# Tuning a minibinder against a ChrR-like cupin protein

The target is a ChrR-like cupin domain-containing protein from Pseudohalioglobus lutimaris.

Target sequence: MHAITVSMNGAGCKLSVAQSKVCSPAMLDDVSGCRRCVRVFWTVVDRPFQRLTATNQPKRRTTMINESMSILRDGEQDWLPIPLPGAEGVFVKVLKADEEMDRVVVKIRFEPGTRMPRHIHHCRAVAYTISGHWEYDEGKFGPGEAAWEDEGNDHTPWSDEGAELFIVFDGRNGRYLDNILPCGTVVKLDMPFLKAFEGVSLKEAAEVDVQNLVEVIAPAA

Starting binder: MSKKKFSEEEIEETVKTYASPSNELPEEELRRLIREKGLSSDEEVYADVFQYAIEQKIKKEEKKQ

Modelled complex:
Amino acid sequence: MHAITVSMNGAGCKLSVAQSKVCSPAMLDDVSGCRRCVRVFWTVVDRPFQRLTATNQPKRRTTMINESMSILRDGEQDWLPIPLPGAEGVFVKVLKADEEMDRVVVKIRFEPGTRMPRHIHHCRAVAYTISGHWEYDEGKFGPGEAAWEDEGNDHTPWSDEGAELFIVFDGRNGRYLDNILPCGTVVKLDMPFLKAFEGVSLKEAAEVDVQNLVEVIAPAA
Amino acid sequence: MSKKKFSEEEIEETVKTYASPSNELPEEELRRLIREKGLSSDEEVYADVFQYAIEQKIKKEEKKQ
């Protein structure tokens, strides 16, 4: 039960909703309030909210066959800045975050002269270069080339000329990337975080309560 | 095509859209940030808000040392 109910808890809903029923933390688990909204998910199931949760039919397989495709048009999702220190000028689109398959599909865009922080993979990845060039110490990649990155891969990629990549991550137990800051602090960006940004616009992304979705591990004193 | 800075009215609308008290960035702080950094697009504002939220989380975890 994640922050999927974020929209109810008032991540800055305009005038519509958040302002009337926003609960303090003390009401989060208590009542029926928030839990009821989620649990009443059933009673509310007659509403669009329930339908958004892919209640296509229990028999999802037949409906999944009919609903086995979804389309995300390139212009209908915004490029999102990556929220890590040192990643200024690098952007992401989360095209699909599939919890059942433990798979995340993204596009990444490097502006010229930018880099990602060092990170360690807890997933396998294939990174296909759509355009431009990017590199890490192990090699440099241009259009049409792909980097296969196994679990445990530890690298710091950068791009002098700029680049756009298409990447498929195959996760393990919902774990994807540990970003290692210079001070040794680790910022973990895993399925809960990545799922919250699937297919969102910039305004929708701004409503995400990232502090609750990101795990940070400080180095031992 | 030149980009222009936010008008005062645009700043207020942007602040209402992107301020996030739960990420510890209330409207007044965001307004100050927009003016001090000369932010001029929603993308720039979002990037700063989001990075700020992550930085606050990091500081909290580091203080637990």
């Amino acid at each position: 039960m994640h922050a999927i109910t974020v929209s109810m808890n008032g991540a800055g809903c305009k005038l519509s909703v958040a302002q009337s029923k926003v609960c303090s933390p003390a009401m989060l688990d208590d009542v029926s309030g928030c839990r009821r909204c989620v649990r009443v998910f059933w009673t509310v199931v007659d509403r669009p909210f329930q339908r958004l949760t892919a209640t296509n039919q229990p028999k999802r397989r037949t409906t999944m066959i009919n609903e086995s495709m979804s389309i995300l048009r390139d212009g209908e999702q915004d490029w999102l800045p990556i929220p890590l220190p040192g990643a200024e000028g690098v952007f992401v689109k989360v095209l699909k975050a599939d919890e059942e398959m433990d798979r995340v599909v993204v596009k990444i865009r490097f502006e010229p002269g930018t880099r990602m922080p060092r990170h360690i993979h807890h997933c396998r990845a294939v990174a296909y270069t759509i355009s431009g060039h990017w590199e890490y110490d192990e090699g440099k990649f241009g259009p049409g080339e792909a980097a296969w990155e196994d679990e445990g891969n530890d690298h710091t990629p950068w791009s002098d000329e700029g680049a756009e990549l298409f990447i498929v991550f195959d996760g393990r137990n919902g774990r994807y990337l540990d970003n290692i800051l210079p001070c040794g602090t680790v910022v973990k960006l895993d399925m809960p975080f990545l799922k919250a940004f699937e297919g969102v616009s910039l305004k929708e992304a701004a409503e995400v309560d990232v502090q609750n979705l990101v795990e940070v591990i400080a180095p031992a004193a | 095509m030149s980009k222009k800075k936010f008008s005062e009215e645009e700043i207020e609308e942007t602040v209402k859209t992107y301020a996030s008290p739960s990420n510890e960035l209330p409207e007044e702080e965001l307004r100050r940030l927009i003016r001090e950094k000369g932010l001029s697009s929603d993308e720039e504002v979002y990037a700063d808000v989001f990075q700020y939220a992550i930085e606050q989380k990091i500081k909290k975890e580091e203080k637990k040392q």

All structures and outcomes here are computed predictions about the binding interface, not measurements.

## 1. E55D

With E55D in place, the binder is predicted to engage the target about as well as the parent sequence, meaning the best design so far. Binder E55, on helix 3, has no steady target contact, and the shorter aspartate only grazes target C37 in a shifted pose. There seems to be little to lose here, and the parent sequence stays.

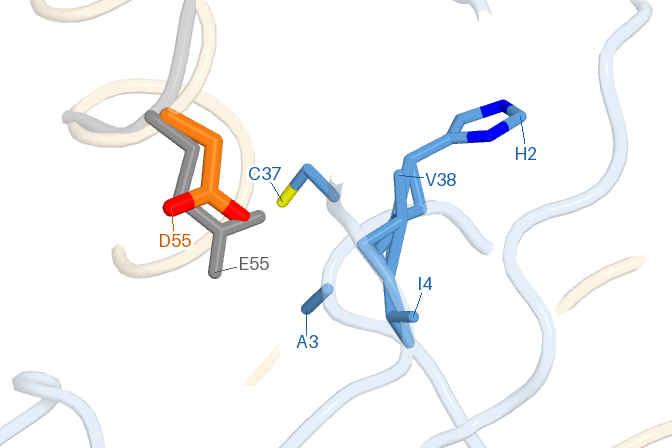
E55D near target C37 and V38, with the old binder overlaid on the new pose, the old side chain gray, the new one orange and target residues blue. Each close-up shows one of several predicted models, with close polar atoms joined by dashes; only those that persist from model to model count as bonds in the text.

## 2. Y18D

With Y18D, the binder is expected to bind far less tightly. Binder Y18, on helix 1, lies against target K203 and A206, whereas the aspartate variant has no reliable pose. An acid might look like a partner for that lysine, but a broad ring covering alanine and the lysine's hydrocarbon stem probably matters more. Y18 is kept.

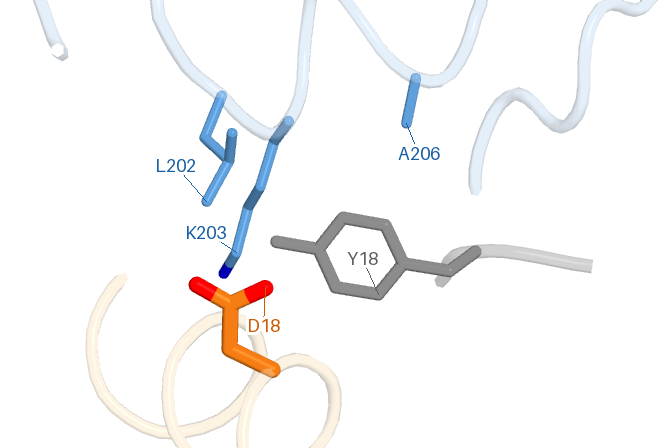
Y18D overlaid on the earlier pose, beside target L202, K203 and A206.

## 3. D42Y + A47M

With D42Y + A47M applied, predicted binding is reduced. On helix 3, binder D42 only brushes target L202, while the tyrosine rests against K203. Methionine at binder position 47 keeps the alanine's contact with target P81 and also reaches P83. These added contacts don't explain the decline, and neither substitution can be blamed individually. Both are dropped.

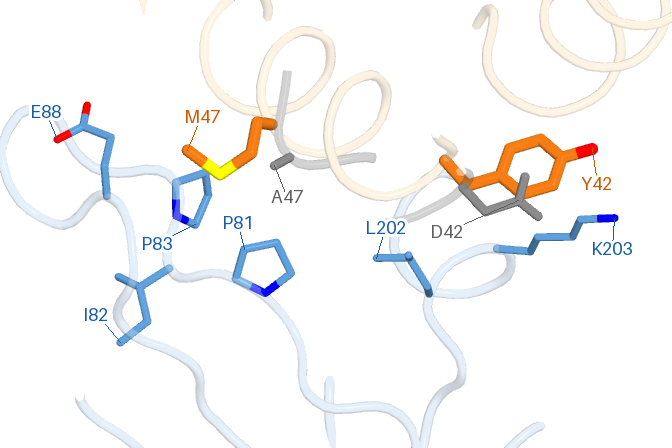
D42Y + A47M with target P81, P83, L202 and K203.

## 4. K57F + Q65N

With K57F + Q65N in place, the modelled binder engages the target worse than the parent sequence does. Binder K57, on helix 3, hydrogen-bonds to the backbone of target Q211 and lies along Q211 and V216. Phenylalanine contacts target V210, Q211 and V214, but cannot donate that bond. At the binder's tail, N65 loses the hold Q65 has on target A218.

The pose also moves, separating binder I54 from target V214 and breaking the hydrogen bond from binder K60 to target Q211. Lost polar anchoring is a plausible cause, though the substitutions aren't separated, and neither is kept.

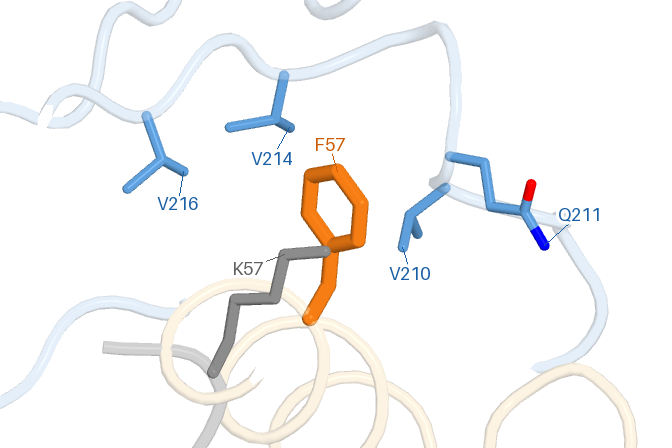
K57F beside target V210, Q211, V214 and V216.

## 5. Y46K

With Y46K, the binder is expected to bind less tightly. Binder Y46, on helix 3, nestles among target L80, P81, L202, A205 and A206. Lysine reaches only L202 and K203, so a flexible, charged chain appears to be a poor replacement for a ring in this nonpolar patch.

In the shifted pose, binder V49, F50 and A53 pick up target A206, P81 and V210, respectively, while binder T17, Y18 and A47 let go of target K203, A206 and P81. Tyrosine stays.

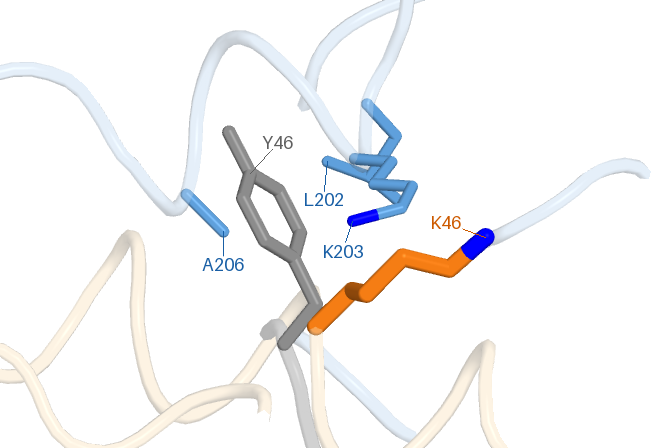
Y46K near target L202, K203 and A206, with the old binder overlaid on the new pose.

## 6. Y18R + Y46W

With Y18R + Y46W applied, binding is predicted to weaken. Binder R18 only skims target A206 and lacks the tyrosine's contact with K203, which binder T17 also loses. Binder W46 retains most of the nonpolar patch, trading target L80 for F197. The loosened helix 1 may be the problem, but the pairing doesn't clear tryptophan. The parent sequence stands.

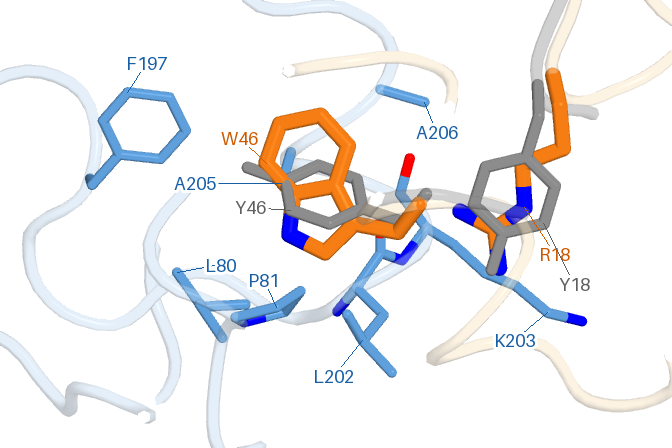
Y18R + Y46W with target L80, P81, F197, K203 and A206, the old binder overlaid on the new pose.

## 7. E61S

With E61S in place, the target is predicted to be engaged about as well as by the parent sequence. Binder E61, late in helix 3, leans on target V216, while serine makes only glancing contact with V216 and A218. The glutamate's packing and charge seem to contribute little, but serine brings no gain and isn't adopted.

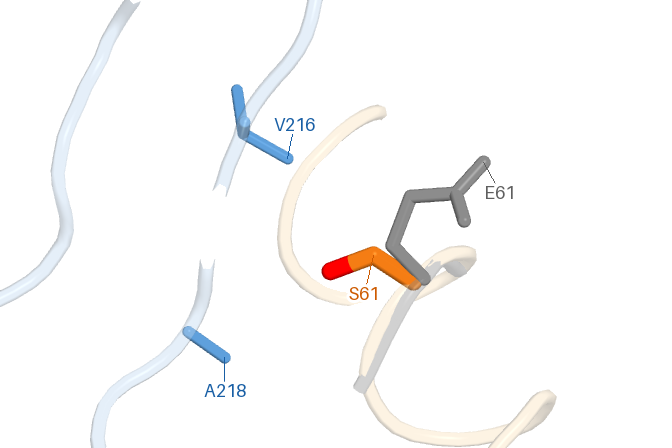
E61S near target V216 and A218, with the old binder overlaid on the new pose.

## 8. Y46F + I54G

With Y46F + I54G, the binder is expected to bind less tightly. No dependable pose emerges, so the new contacts are unknown. Phenylalanine removes only the hydroxyl from binder Y46, whereas glycine deletes the side chain that binder I54 sets against target V210 and V214. Glycine also tends to destabilize helices, making it the likelier culprit, though that is an inference. Both are discarded.

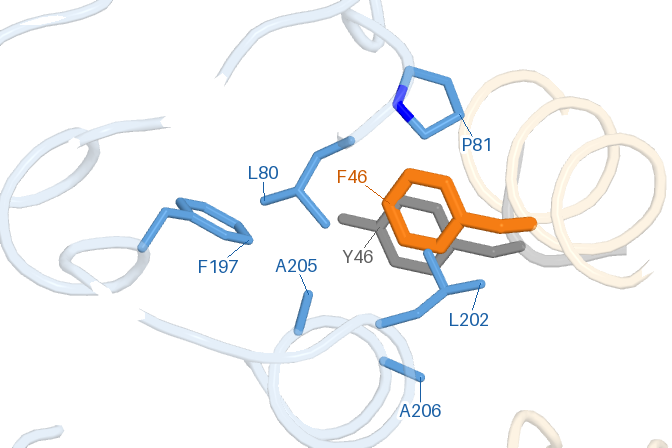
Y46F overlaid on the earlier pose, among target L80, P81, L202, A205 and A206.

## 9. E61A

With E61A applied, predicted binding is roughly maintained. Alanine still contacts target V216, as the glutamate does. Nearby, binder K57 gains a hydrogen bond to the backbone of target V214, while binder K60 loses its bond to target Q211. Together with the serine result, this suggests that position 61 tolerates small side chains. The parent sequence keeps E61.

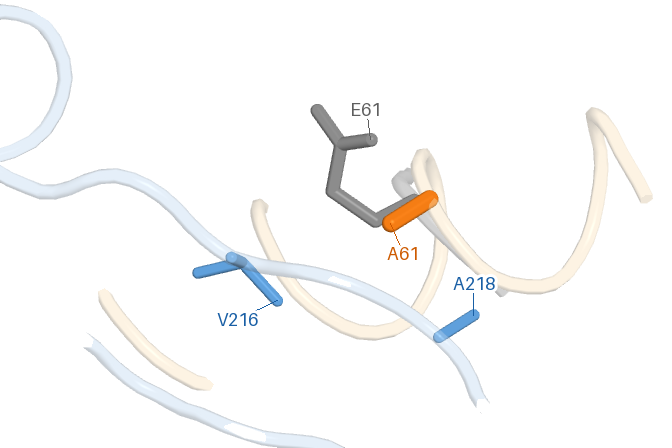
E61A beside target V216 and A218.

## 10. Q51E

With Q51E in place, the modelled binder engages the target about as well as the parent sequence does. Binder Q51, on helix 3, lightly touches target P83, P85 and E88. Glutamate puts a negative charge close to E88, which ought to be unfavorable, yet no clear penalty appears. Perhaps water screens the charges. Q51 remains.

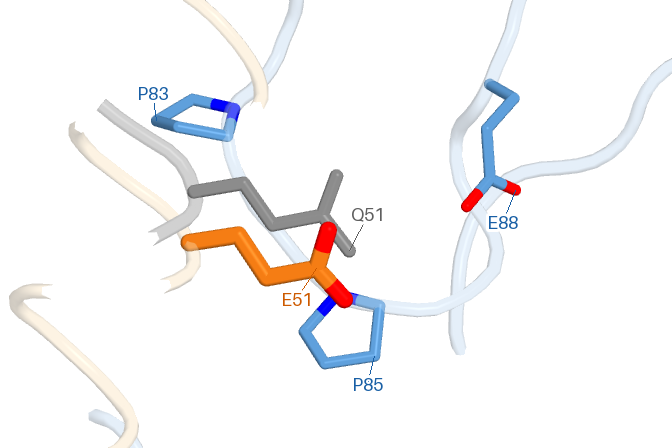
Q51E near target P83, P85 and E88.

## 11. D42Y + Y46W

With D42Y + Y46W, the binder is expected to bind less tightly. The parent sequence has D42 brushing target L202 and Y46 seated in the neighboring nonpolar patch, but this variant cannot be placed with confidence. Enlarging side chains a helical turn apart may crowd the site. Each substitution has also appeared in another unfavorable pair, but never alone, and neither carries forward.

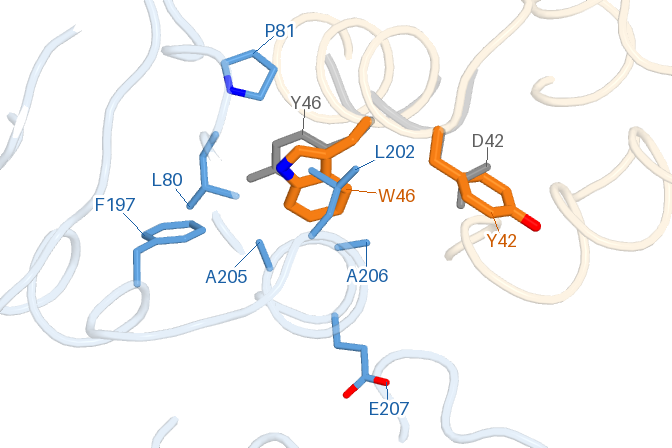
D42Y + Y46W overlaid on the earlier pose, near target P81, F197, L202 and A206.

## 12. E43M + E55Q

With E43M + E55Q applied, predicted binding is enhanced. Binder E43, early in helix 3, contacts only target L202. Methionine keeps that contact and extends to W79, P81 and F91, an aromatic and nonpolar cluster that should suit a flexible, uncharged chain better than a carboxylate. At binder position 55, glutamine grazes target P85, where glutamate has no steady partner.

Methionine offers the more obvious explanation, but removing the charge at 55 could also contribute. Both substitutions enter the new parent sequence.

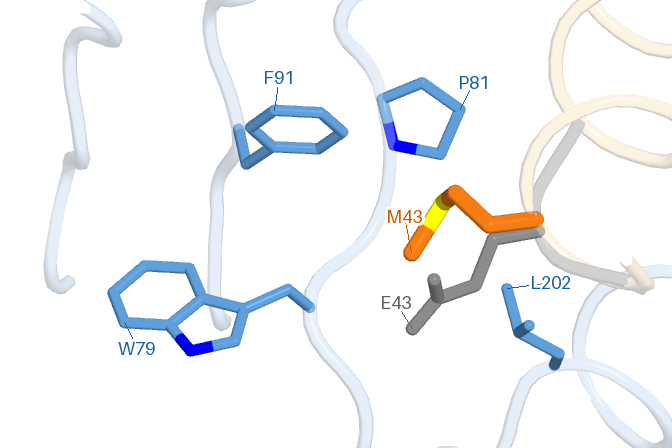
E43M with target W79, P81, F91 and L202.

## 13. Q55I

With Q55I in place, the target is predicted to be engaged better than by the new parent sequence. Both glutamine and isoleucine make only faint contact with target P85, so the contacts don't explain the gain. A nonpolar side chain may simply sit more comfortably beside proline. I55 joins M43 in the parent sequence.

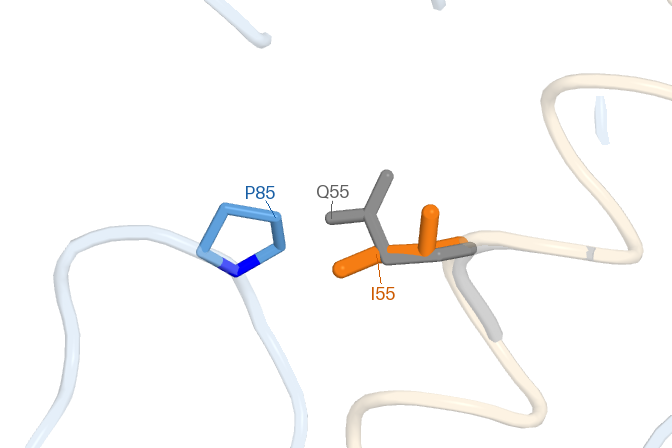
Q55I beside target P85.

## 14. Y18L + K60L

With Y18L + K60L, the binder is expected to bind far less tightly. In the current parent sequence, binder Y18 rests on target L202 and A206, while leucine just brushes A206. On helix 3, binder K60 hydrogen-bonds to target Q211, and its replacement finds no lasting contact.

The pose shifts, bringing binder I54, I55 and I58 against target V210, P85 and L181, respectively. That new packing apparently cannot offset losing both the ring and the hydrogen bond, although their shares of the loss are unknown. The pair is dropped.

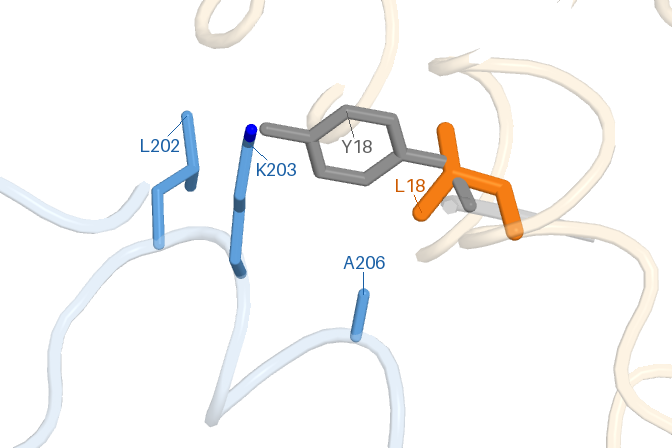
Y18L near target L202, K203 and A206.

## 15. Y46K + E61D

With Y46K + E61D applied, predicted binding is greatly reduced. In the parent sequence, binder Y46 sits against target P81, L202, A205 and A206, and binder E61 against target V216. The variant yields no trustworthy pose. Lysine is the natural suspect, since it is unfavorable alone in variant 5, but aspartate is a poor helix former and may add to the loss. Neither is retained.

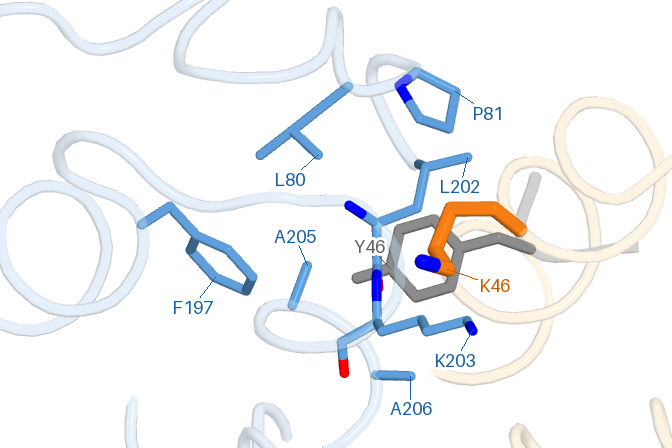
Y46K overlaid on the earlier pose, among target P81, L202, A205 and A206.

## 16. K57N

With K57N in place, the modelled binder engages the target worse than the parent sequence does. The lysine's backbone hydrogen bond to target Q211 and its packing on Q211 and V216 disappear. The binder adopts a different pose, with N57 against target L202. Asparagine can donate hydrogen bonds but is probably too short to replace this one, so, with variant 4, the result suggests a need for both reach and a donor. K57 stays.

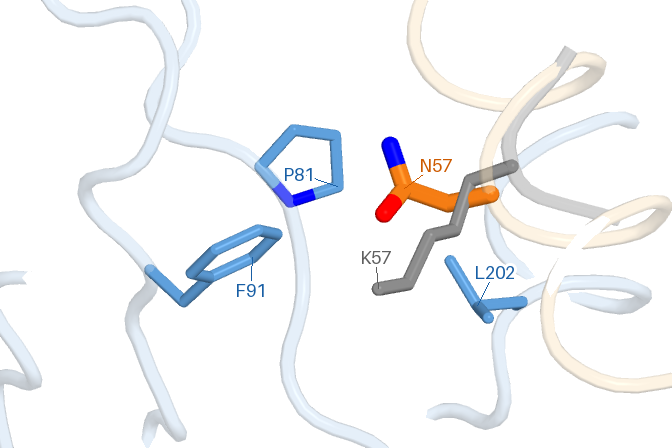
K57N near target P81, F91 and L202, with the old binder overlaid on the new pose.

## The best design

The best design carries E43M + E55I relative to the start. It is predicted to bind far better than the starting binder, with a confidently modelled interface.

Final sequence: MSKKKFSEEEIEETVKTYASPSNELPEEELRRLIREKGLSSDMEVYADVFQYAIIQKIKKEEKKQ

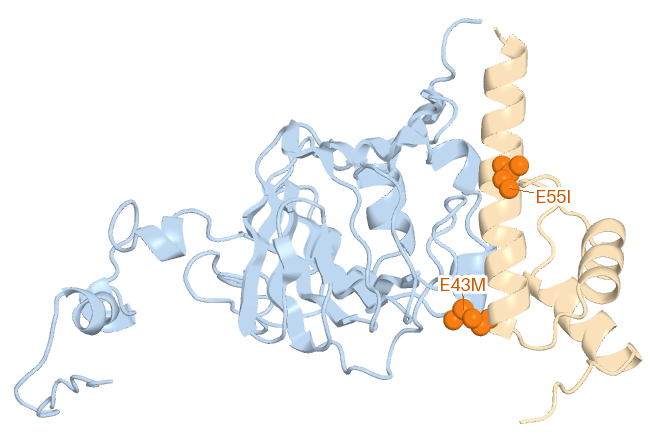
The final complex, with the target pale blue, the binder pale orange and side chains that differ from the start as orange spheres.

## What the target wants from a binder

The predictions favor a helix that lays nonpolar side chains along the target. Binder M43 reaches target W79, P81, F91 and L202, while binder Y46 covers target P81, L202, A205 and A206. Isoleucine is preferred over glutamine at binder position 55, despite little direct contact. Binder F50 sits against target P81, P83, F193, F197 and V210, and binder I54 and I58 continue the stripe toward target V214 and V216. F50 and I58 are never substituted, so the case for them is structural only.

On either side of this core, the models favor binder Y18 against target L202 and A206, and a long hydrogen-bond donor, binder K57, at target Q211. Binder K60 also bonds to Q211, though its value isn't isolated. Position 61 accepts serine or alanine, and position 51 tolerates glutamate in the starting background, although Q51 hydrogen-bonds to target E88 in the final model.

The clearest things to avoid are aspartate at binder position 18, lysine at 46 and asparagine at 57. Glycine at 54 and extra bulk at 42, 46 or 47 are suspect, but only from paired substitutions. New contacts alone are a poor guide, since several variants gain them and are still predicted to bind less well.